A nanobody against the phosphocarrier protein HPr

HPr is a small protein that relays phosphoryl groups in bacteria, and this one comes from a gammaproteobacterium. The binding site spans its N-terminal loop, several strands and part of a helix. Every structure and binding change described here is computed by a model, and none is measured.

Target sequence: MSEPMVIRHCCKIVNNHGLHTRSAAAIVELAKRFQCSIVLSSDKGESDATDMLRLMLLEASIDKEICIEASGEGAKEAVIAMTELIETGFGE

Starting nanobody: QVQLQESGGGSVQAGGSLTLSCAASGYTSNIGVMGWFRQAPGKENEGVAAIGYIGRVTTYADSVKGRFTISRDNAKDTVYLRMNSLKPEDTAIYYCASQDRDVWNYDEYDYWGQGTQVTVSS

Folding the sequences together gives this model.
Amino acid sequence: MSEPMVIRHCCKIVNNHGLHTRSAAAIVELAKRFQCSIVLSSDKGESDATDMLRLMLLEASIDKEICIEASGEGAKEAVIAMTELIETGFGE
Amino acid sequence: QVQLQESGGGSVQAGGSLTLSCAASGYTSNIGVMGWFRQAPGKENEGVAAIGYIGRVTTYADSVKGRFTISRDNAKDTVYLRMNSLKPEDTAIYYCASQDRDVWNYDEYDYWGQGTQVTVSS
Repeated sequence: MSEPMVIRHCCKIVNNHGLHTRSAAAIVELAKRFQCSIVLSSDKGESDATDMLRLMLLEASIDKEICIEASGEGAKEAVIAMTELIETGFGE
Repeated sequence: QVQLQESGGGSVQAGGSLTLSCAASGYTSNIGVMGWFRQAPGKENEGVAAIGYIGRVTTYADSVKGRFTISRDNAKDTVYLRMNSLKPEDTAIYYCASQDRDVWNYDEYDYWGQGTQVTVSS
């Protein structure tokens, strides 16, 4: 079924350092693997997944909720991959 | 629980414009992605547009791109569909739908409105 869809999922930060320079860089590198638009958000704002500075402004610390939204080709796979990166603590 | 109510439908001549609204009530904290669907007589329900919770991520069916715009105002728990350059083929019942934010919803919507009729005369 070729429906216009936005894929959204929310998860929690699990690593002690939260979203910082290294974890934001991991998000950016993962986002580059996909052709779709990916946006992350927190209670502090939102950022394109490729915008290093705005990702840092989300101020996401351990136990904070981060939501991911995407549309376009590969959006489902992108949200799944981004969720996995976050839930595994960015490899930390 | 979550209830969706469409408004703004009606009859217009081809080339005209309408803006549909969909107000959410109930446990609106469960509302995530929202979308518009339509069903013409004798046809399958089809997706028209979808918008993410943040309002930045949008997507449209090819048949409406450039003519329709989806937007939302989370302060009012309302989503809109601005429809320009309407064609007789756009005649349908238009339904608002939303996904529950706590459920993985790739192609499914959890809450549906009752629909509003849009009729476009040639």

Residues are numbered sequentially along each chain, without an antibody numbering scheme. At the start, the binder's CDR2 lies across target V6, V39, E46 and E69, CDR1 touches V6 and R8, and CDR3 reaches I7, H9, E65 and the helix residues K76, V79 and I80. Each variant alters the best design so far, called the template, and is compared with it.

G52→A with R56→N leaves the nanobody a much weaker predicted binder. In the template's CDR2, G52 grazes target V6 and E69, while R56 rests against target E46, near the like charge of target R54. The variant has no reliable pose, so its contacts cannot be read. Alanine may crowd a spot suited to glycine, or the long arginine may be missed. Neither substitution is kept.

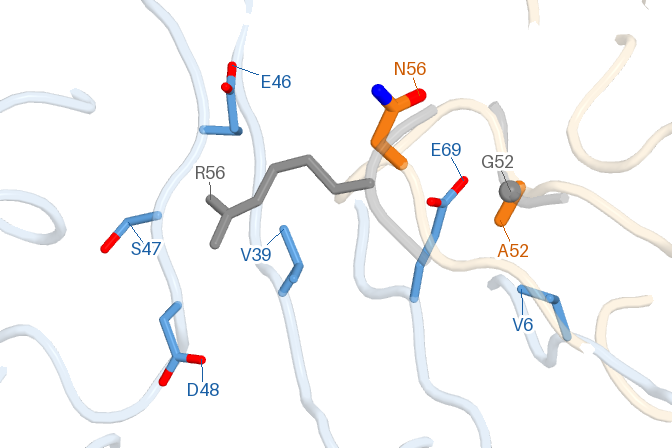
G52→A and R56→N laid onto the template's pose near target V6, E46 and E69, with old side chains gray, new ones orange and target residues blue. Each close-up shows one of several predicted models, with close polar atoms joined by dashes; some don't hold up in repeat predictions, and the text doesn't count them.

Under Y106→W, predicted affinity moves upward. The CDR3 tyrosine lies against target I7 and K76. Tryptophan keeps both, reaches V79 and hydrogen bonds to the backbone of target R8, so a broader ring with an NH donor seems to suit this patch between strand and helix. Binder W104 gives up target V79 and a hydrogen bond to H9, while binder A61 meets target P4 and binder D107 forms a salt bridge with target K76. This becomes the template.

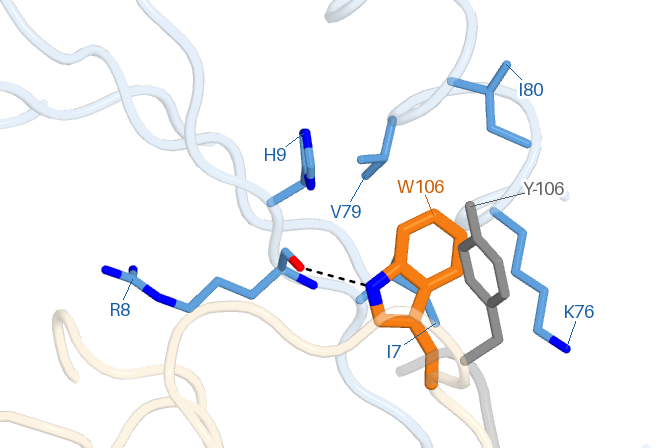
Y106→W beside target I7, R8, K76 and V79.

With T59→V and R101→T, the computed affinity is lower than the template's. Valine in CDR2 retains the threonine's contacts with target P4 and M5 but loses S71, and has no hydroxyl to offer. In CDR3, R101 forms a salt bridge with target E65, whereas the short threonine finds no steady partner. Either loss could matter, and the pair is dropped.

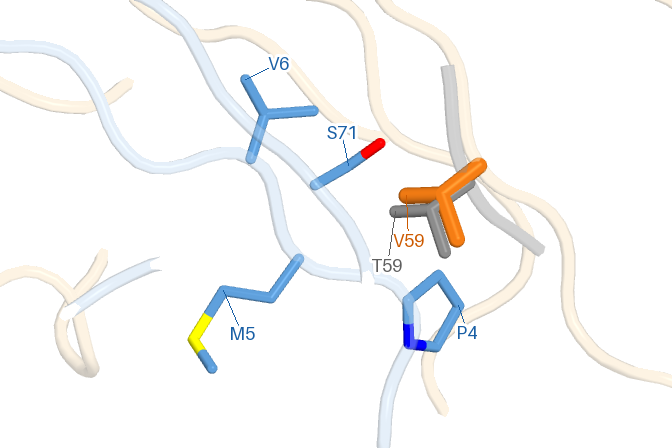
T59→V beside target P4, M5 and S71.

When G52→R and D107→F enter the template, predicted binding is greatly weakened. The model cannot place this variant with confidence. A bulky arginine replaces the glycine next to target V6 and E69, and phenylalanine removes the charge that pairs with target K76. Both variants altering binder G52 lose their pose, which suggests little room there, though each carries a second substitution. The template stays.

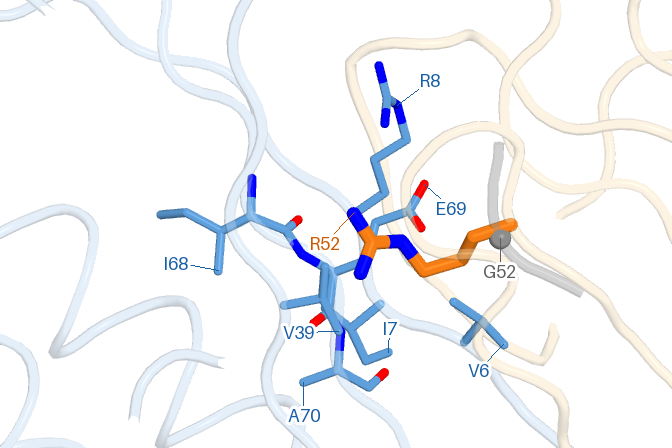
G52→R laid onto the template's pose near target V6, R8 and E69.

D107→P makes for a weaker binder in the model. This CDR3 position trades its salt bridge to target K76 for a contact with target M5. Binder W104 regains its hydrogen bond to target H9 and binder W106 leans on target R8, but these do not compensate. The missing charge may contribute, as may proline's constraint on the loop backbone. Aspartate is retained.

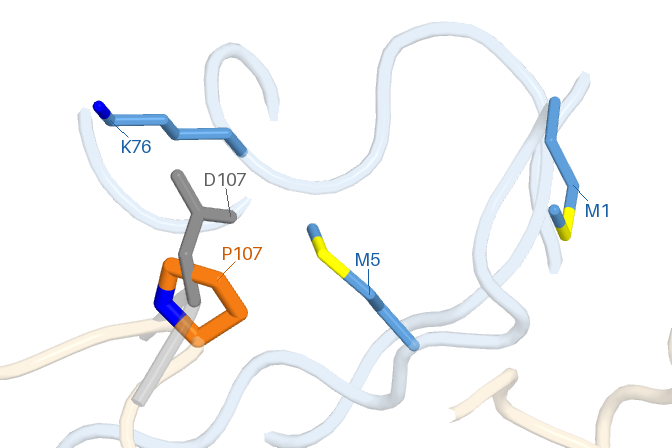
D107→P with target M1, M5 and K76.

Under G32→E, the predicted affinity hardly moves. The CDR1 glycine only brushes target R8, while glutamate lies against it and forms a salt bridge. However, binder G47 loses a backbone hydrogen bond to target E3, and binder A61 leaves target P4. These losses may offset the new charge pair, and the template is unchanged.

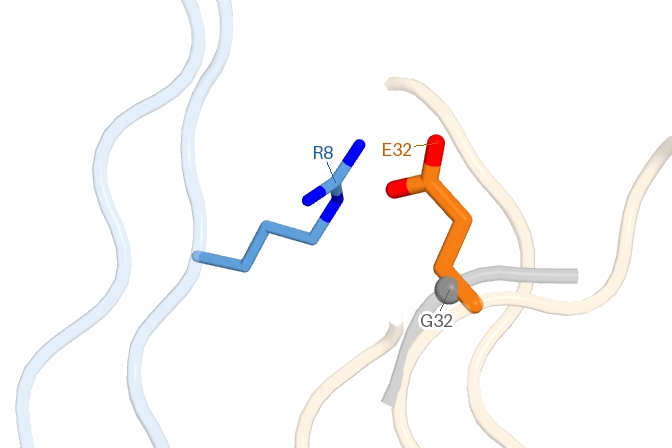
G32→E beside target R8.

The variant with Y53→L and D102→N has a higher predicted affinity than the template. Leucine in CDR2 does what tyrosine did, resting on target R8 and hydrogen bonding to target E69 through its backbone. In CDR3, aspartate grazes target C10 and asparagine has no steady contact, while binder R101 loses its salt bridge to target E65. The contacts do not explain the gain, although an aromatic ring at 53 looks dispensable. Both substitutions go forward.

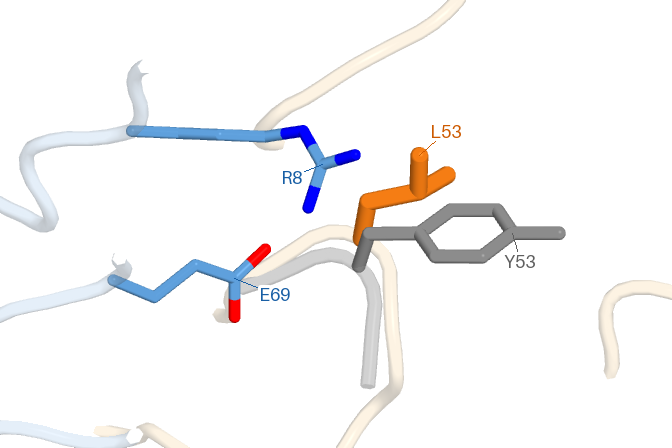
Y53→L beside target R8 and E69.

When I54→T is introduced, modelled binding improves. The CDR2 isoleucine sits against target S41 and E46. Threonine keeps E46 and settles onto target E69, hydrogen bonding to it through both side chain and backbone. Binder T58 also gains a backbone hydrogen bond to target S71. A small hydroxyl-bearing residue probably suits these acidic neighbors better than a hydrocarbon does. This is the new template.

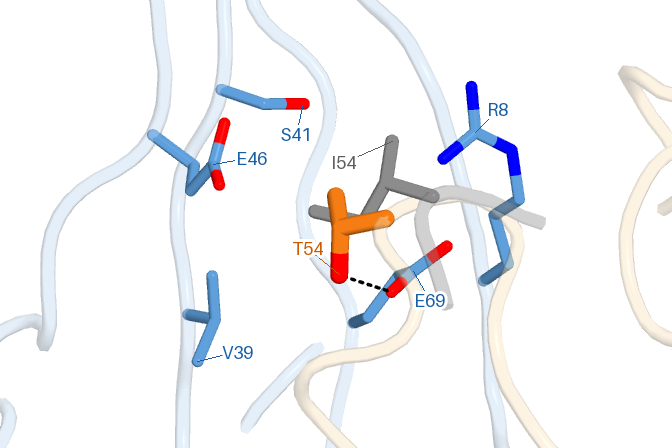
I54→T among target S41, E46 and E69.

T54→I with T58→L yields a far weaker predicted binder, with no dependable pose. The first substitution removes the hydroxyl that bonds to target E69. The second enlarges a CDR2 residue whose backbone bonds to target S71. Since earlier templates do have a pose with isoleucine at 54, the reversal alone may not account for so large a fall. Both threonines stay.

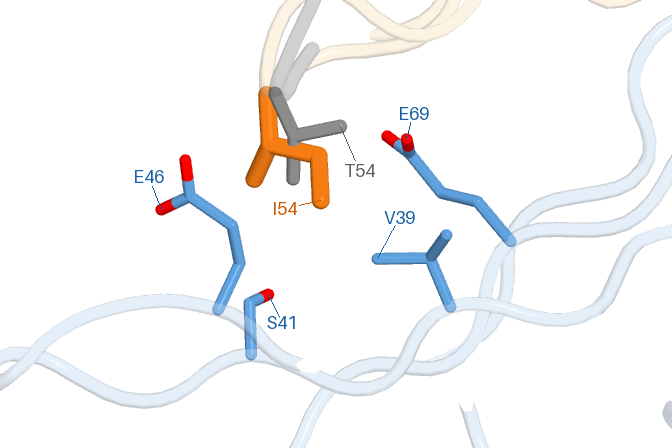
T54→I laid onto the template's pose near target S41, E46 and E69.

Under V57→H, computed affinity drops sharply. This CDR2 valine nestles among target V6, V39, E69, A70 and S71. Histidine keeps them all and adds hydrogen bonds to target S37 and E69. Yet binder T54 no longer lies against E69, and the backbone bonds from binder T58 to target S71 and binder G47 to target E3 disappear. The larger ring seems to unseat its neighbors despite its own new contacts, so valine remains.

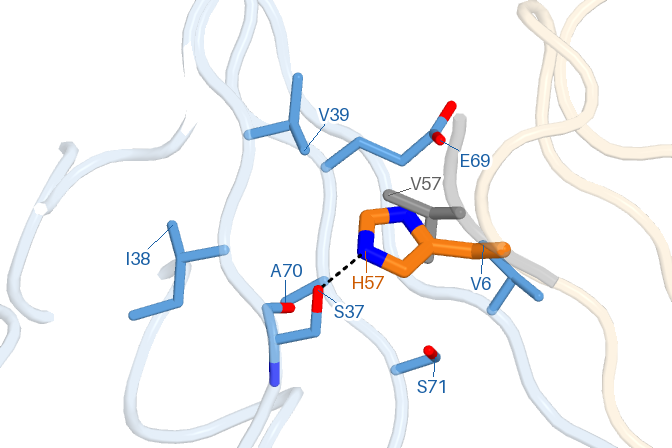
V57→H among target V6, S37, V39, E69 and S71.

With T58→G and W104→R, the predicted affinity is about the same as the template's. Glycine loses the backbone bond to target S71 and only skims S71 and V6. In CDR3, tryptophan lies on target H9 and I80, while arginine makes no lasting contact. The salt bridge from binder D107 to target K76 also goes. These contacts appear less important than they look, unless the substitutions offset each other. The template is kept.

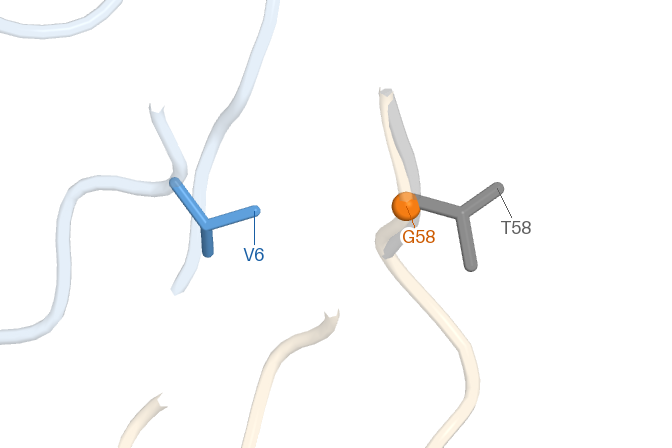
T58→G beside target V6.

When R56→Y and Q99→E are introduced, predicted binding is much weakened. Tyrosine covers target V39 and E46 as the arginine does, but cannot form the salt bridge to E46 present in this template. The CDR3 residue 99 merely shifts from grazing target V6 to grazing R8. Binder T54 also loses its whole hold on target E69, a plausible cause that cannot be assigned to either substitution. The pair is discarded.

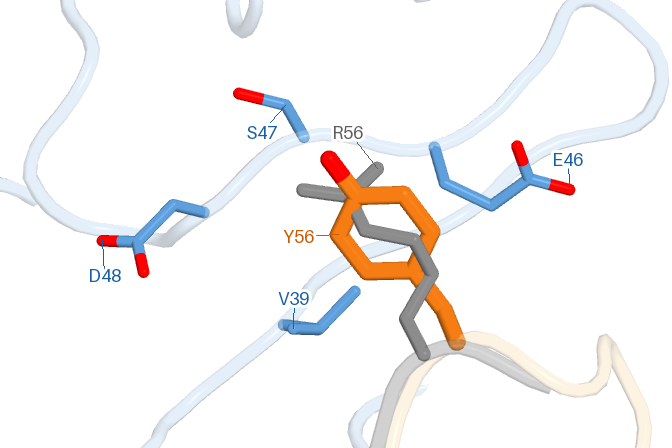
R56→Y beside target V39 and E46.

V57→M leaves the nanobody a much weaker binder by prediction. Methionine keeps the valine's contacts and extends to target S37 and I38, but binder T54 lets go of target E69 and hydrogen bonds to E46 instead. A polar and a nonpolar replacement have now both disturbed T54, which points to size as the problem at 57. Valine again stays.

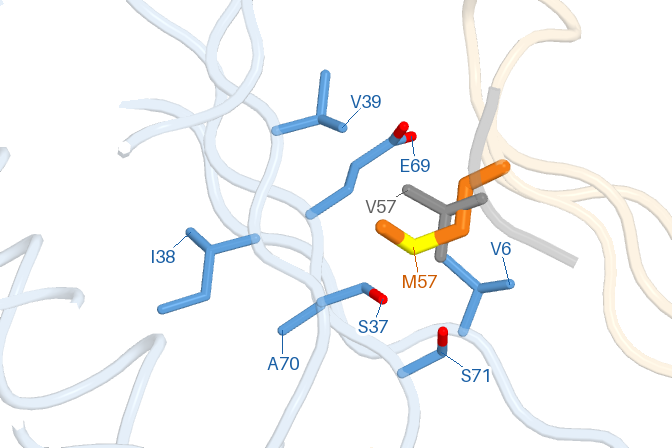
V57→M among target V6, S37, I38, V39 and E69.

Under L53→R and T59→D, modelled affinity rises. Arginine preserves the contact with target R8, despite their like charges, and the backbone bond to target E69. Aspartate keeps target P4 and trades the threonine's contacts with M5 and S71 for a hydrogen bond to the M5 backbone. That bond may help, though neither substitution is tested alone. The gain comes even as binder R56 leaves target V39 and binder D107 loses its salt bridge to target K76. Both substitutions join the template.

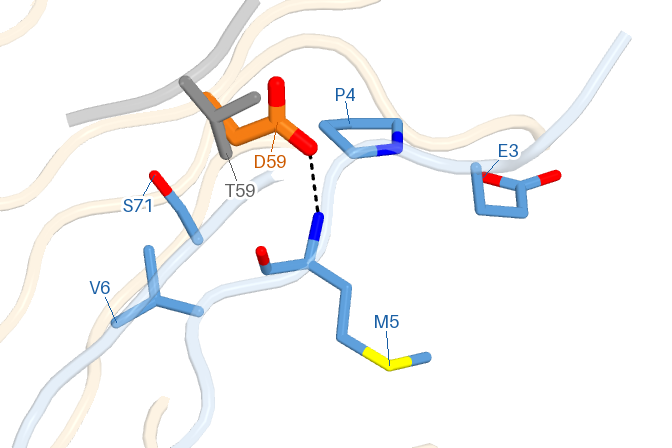
T59→D beside target P4, M5 and S71.

The R101→S variant's predicted affinity is far lower than the template's, and its pose is uncertain. In this template the arginine again pairs with target E65, and its backbone hydrogen bonds to target R8. Serine is short and uncharged, like the threonine tried earlier. An earlier template improved while losing the salt bridge, so arginine may matter for its length or for shaping CDR3 as well as for its charge. It is retained.

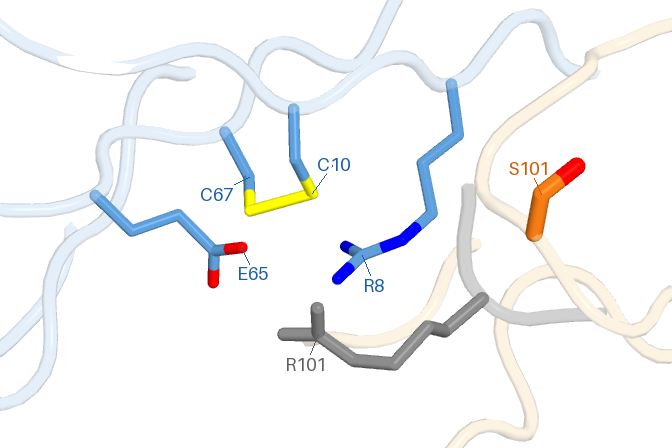
R101→S laid onto the template's pose near target R8, C10 and E65.

When G32→S enters the template, computed binding is greatly weakened. Serine rests on target R8, which glycine only brushes, and binder N102 loses a hydrogen bond it has by now formed to the backbone of target C10. These small shifts do not explain so large a drop. Simple crowding is doubtful too, since the bigger glutamate was tolerated in an earlier template. Glycine stays.

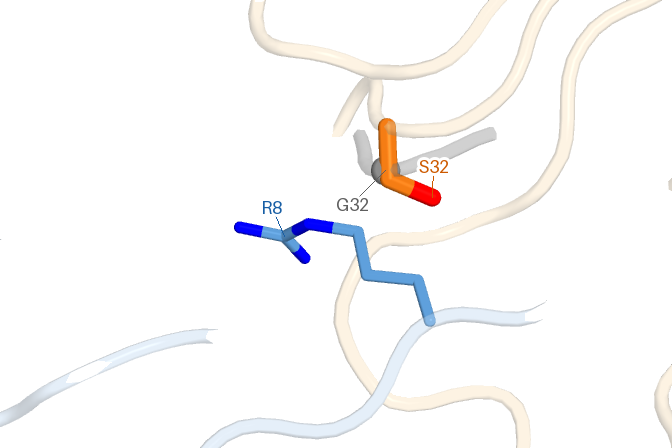
G32→S beside target R8.

The best design is the L53→R, T59→D variant, which differs from the start by Y53→R, I54→T, T59→D, D102→N and Y106→W. It is predicted to bind far better than the starting nanobody, with a confidently modelled interface.

Final nanobody: QVQLQESGGGSVQAGGSLTLSCAASGYTSNIGVMGWFRQAPGKENEGVAAIGRTGRVTDYADSVKGRFTISRDNAKDTVYLRMNSLKPEDTAIYYCASQDRNVWNWDEYDYWGQGTQVTVSS

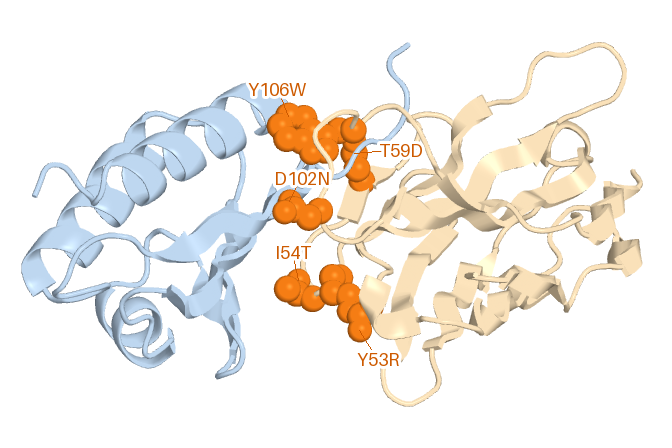
The final complex, with the target pale blue, the binder pale orange and the side chains that differ from the start as orange spheres.

Against this target, the predictions favor a closely fitted CDR2, with a compact valine at binder 57 among target V6, V39 and A70, and a small hydrogen-bonding threonine at 54 facing target E69. In CDR3, they favor tryptophan at 106 between target I7 and the helix, and a long, positive arginine at 101 near target E65. Evidence from paired substitutions, which is less certain, supports glycine at 52, arginine at 56 beside target E46, aspartate at 59 against the target's N-terminal backbone, and asparagine at 102, which ends up bonded to target H9 and C10. Binder 53 accepts varied side chains while its backbone holds E69.

The predictions disfavor larger residues at 57, short ones at 101, proline at 107 and serine at 32. They also warn against gaining contacts at the expense of the hold that binder T54 has on target E69.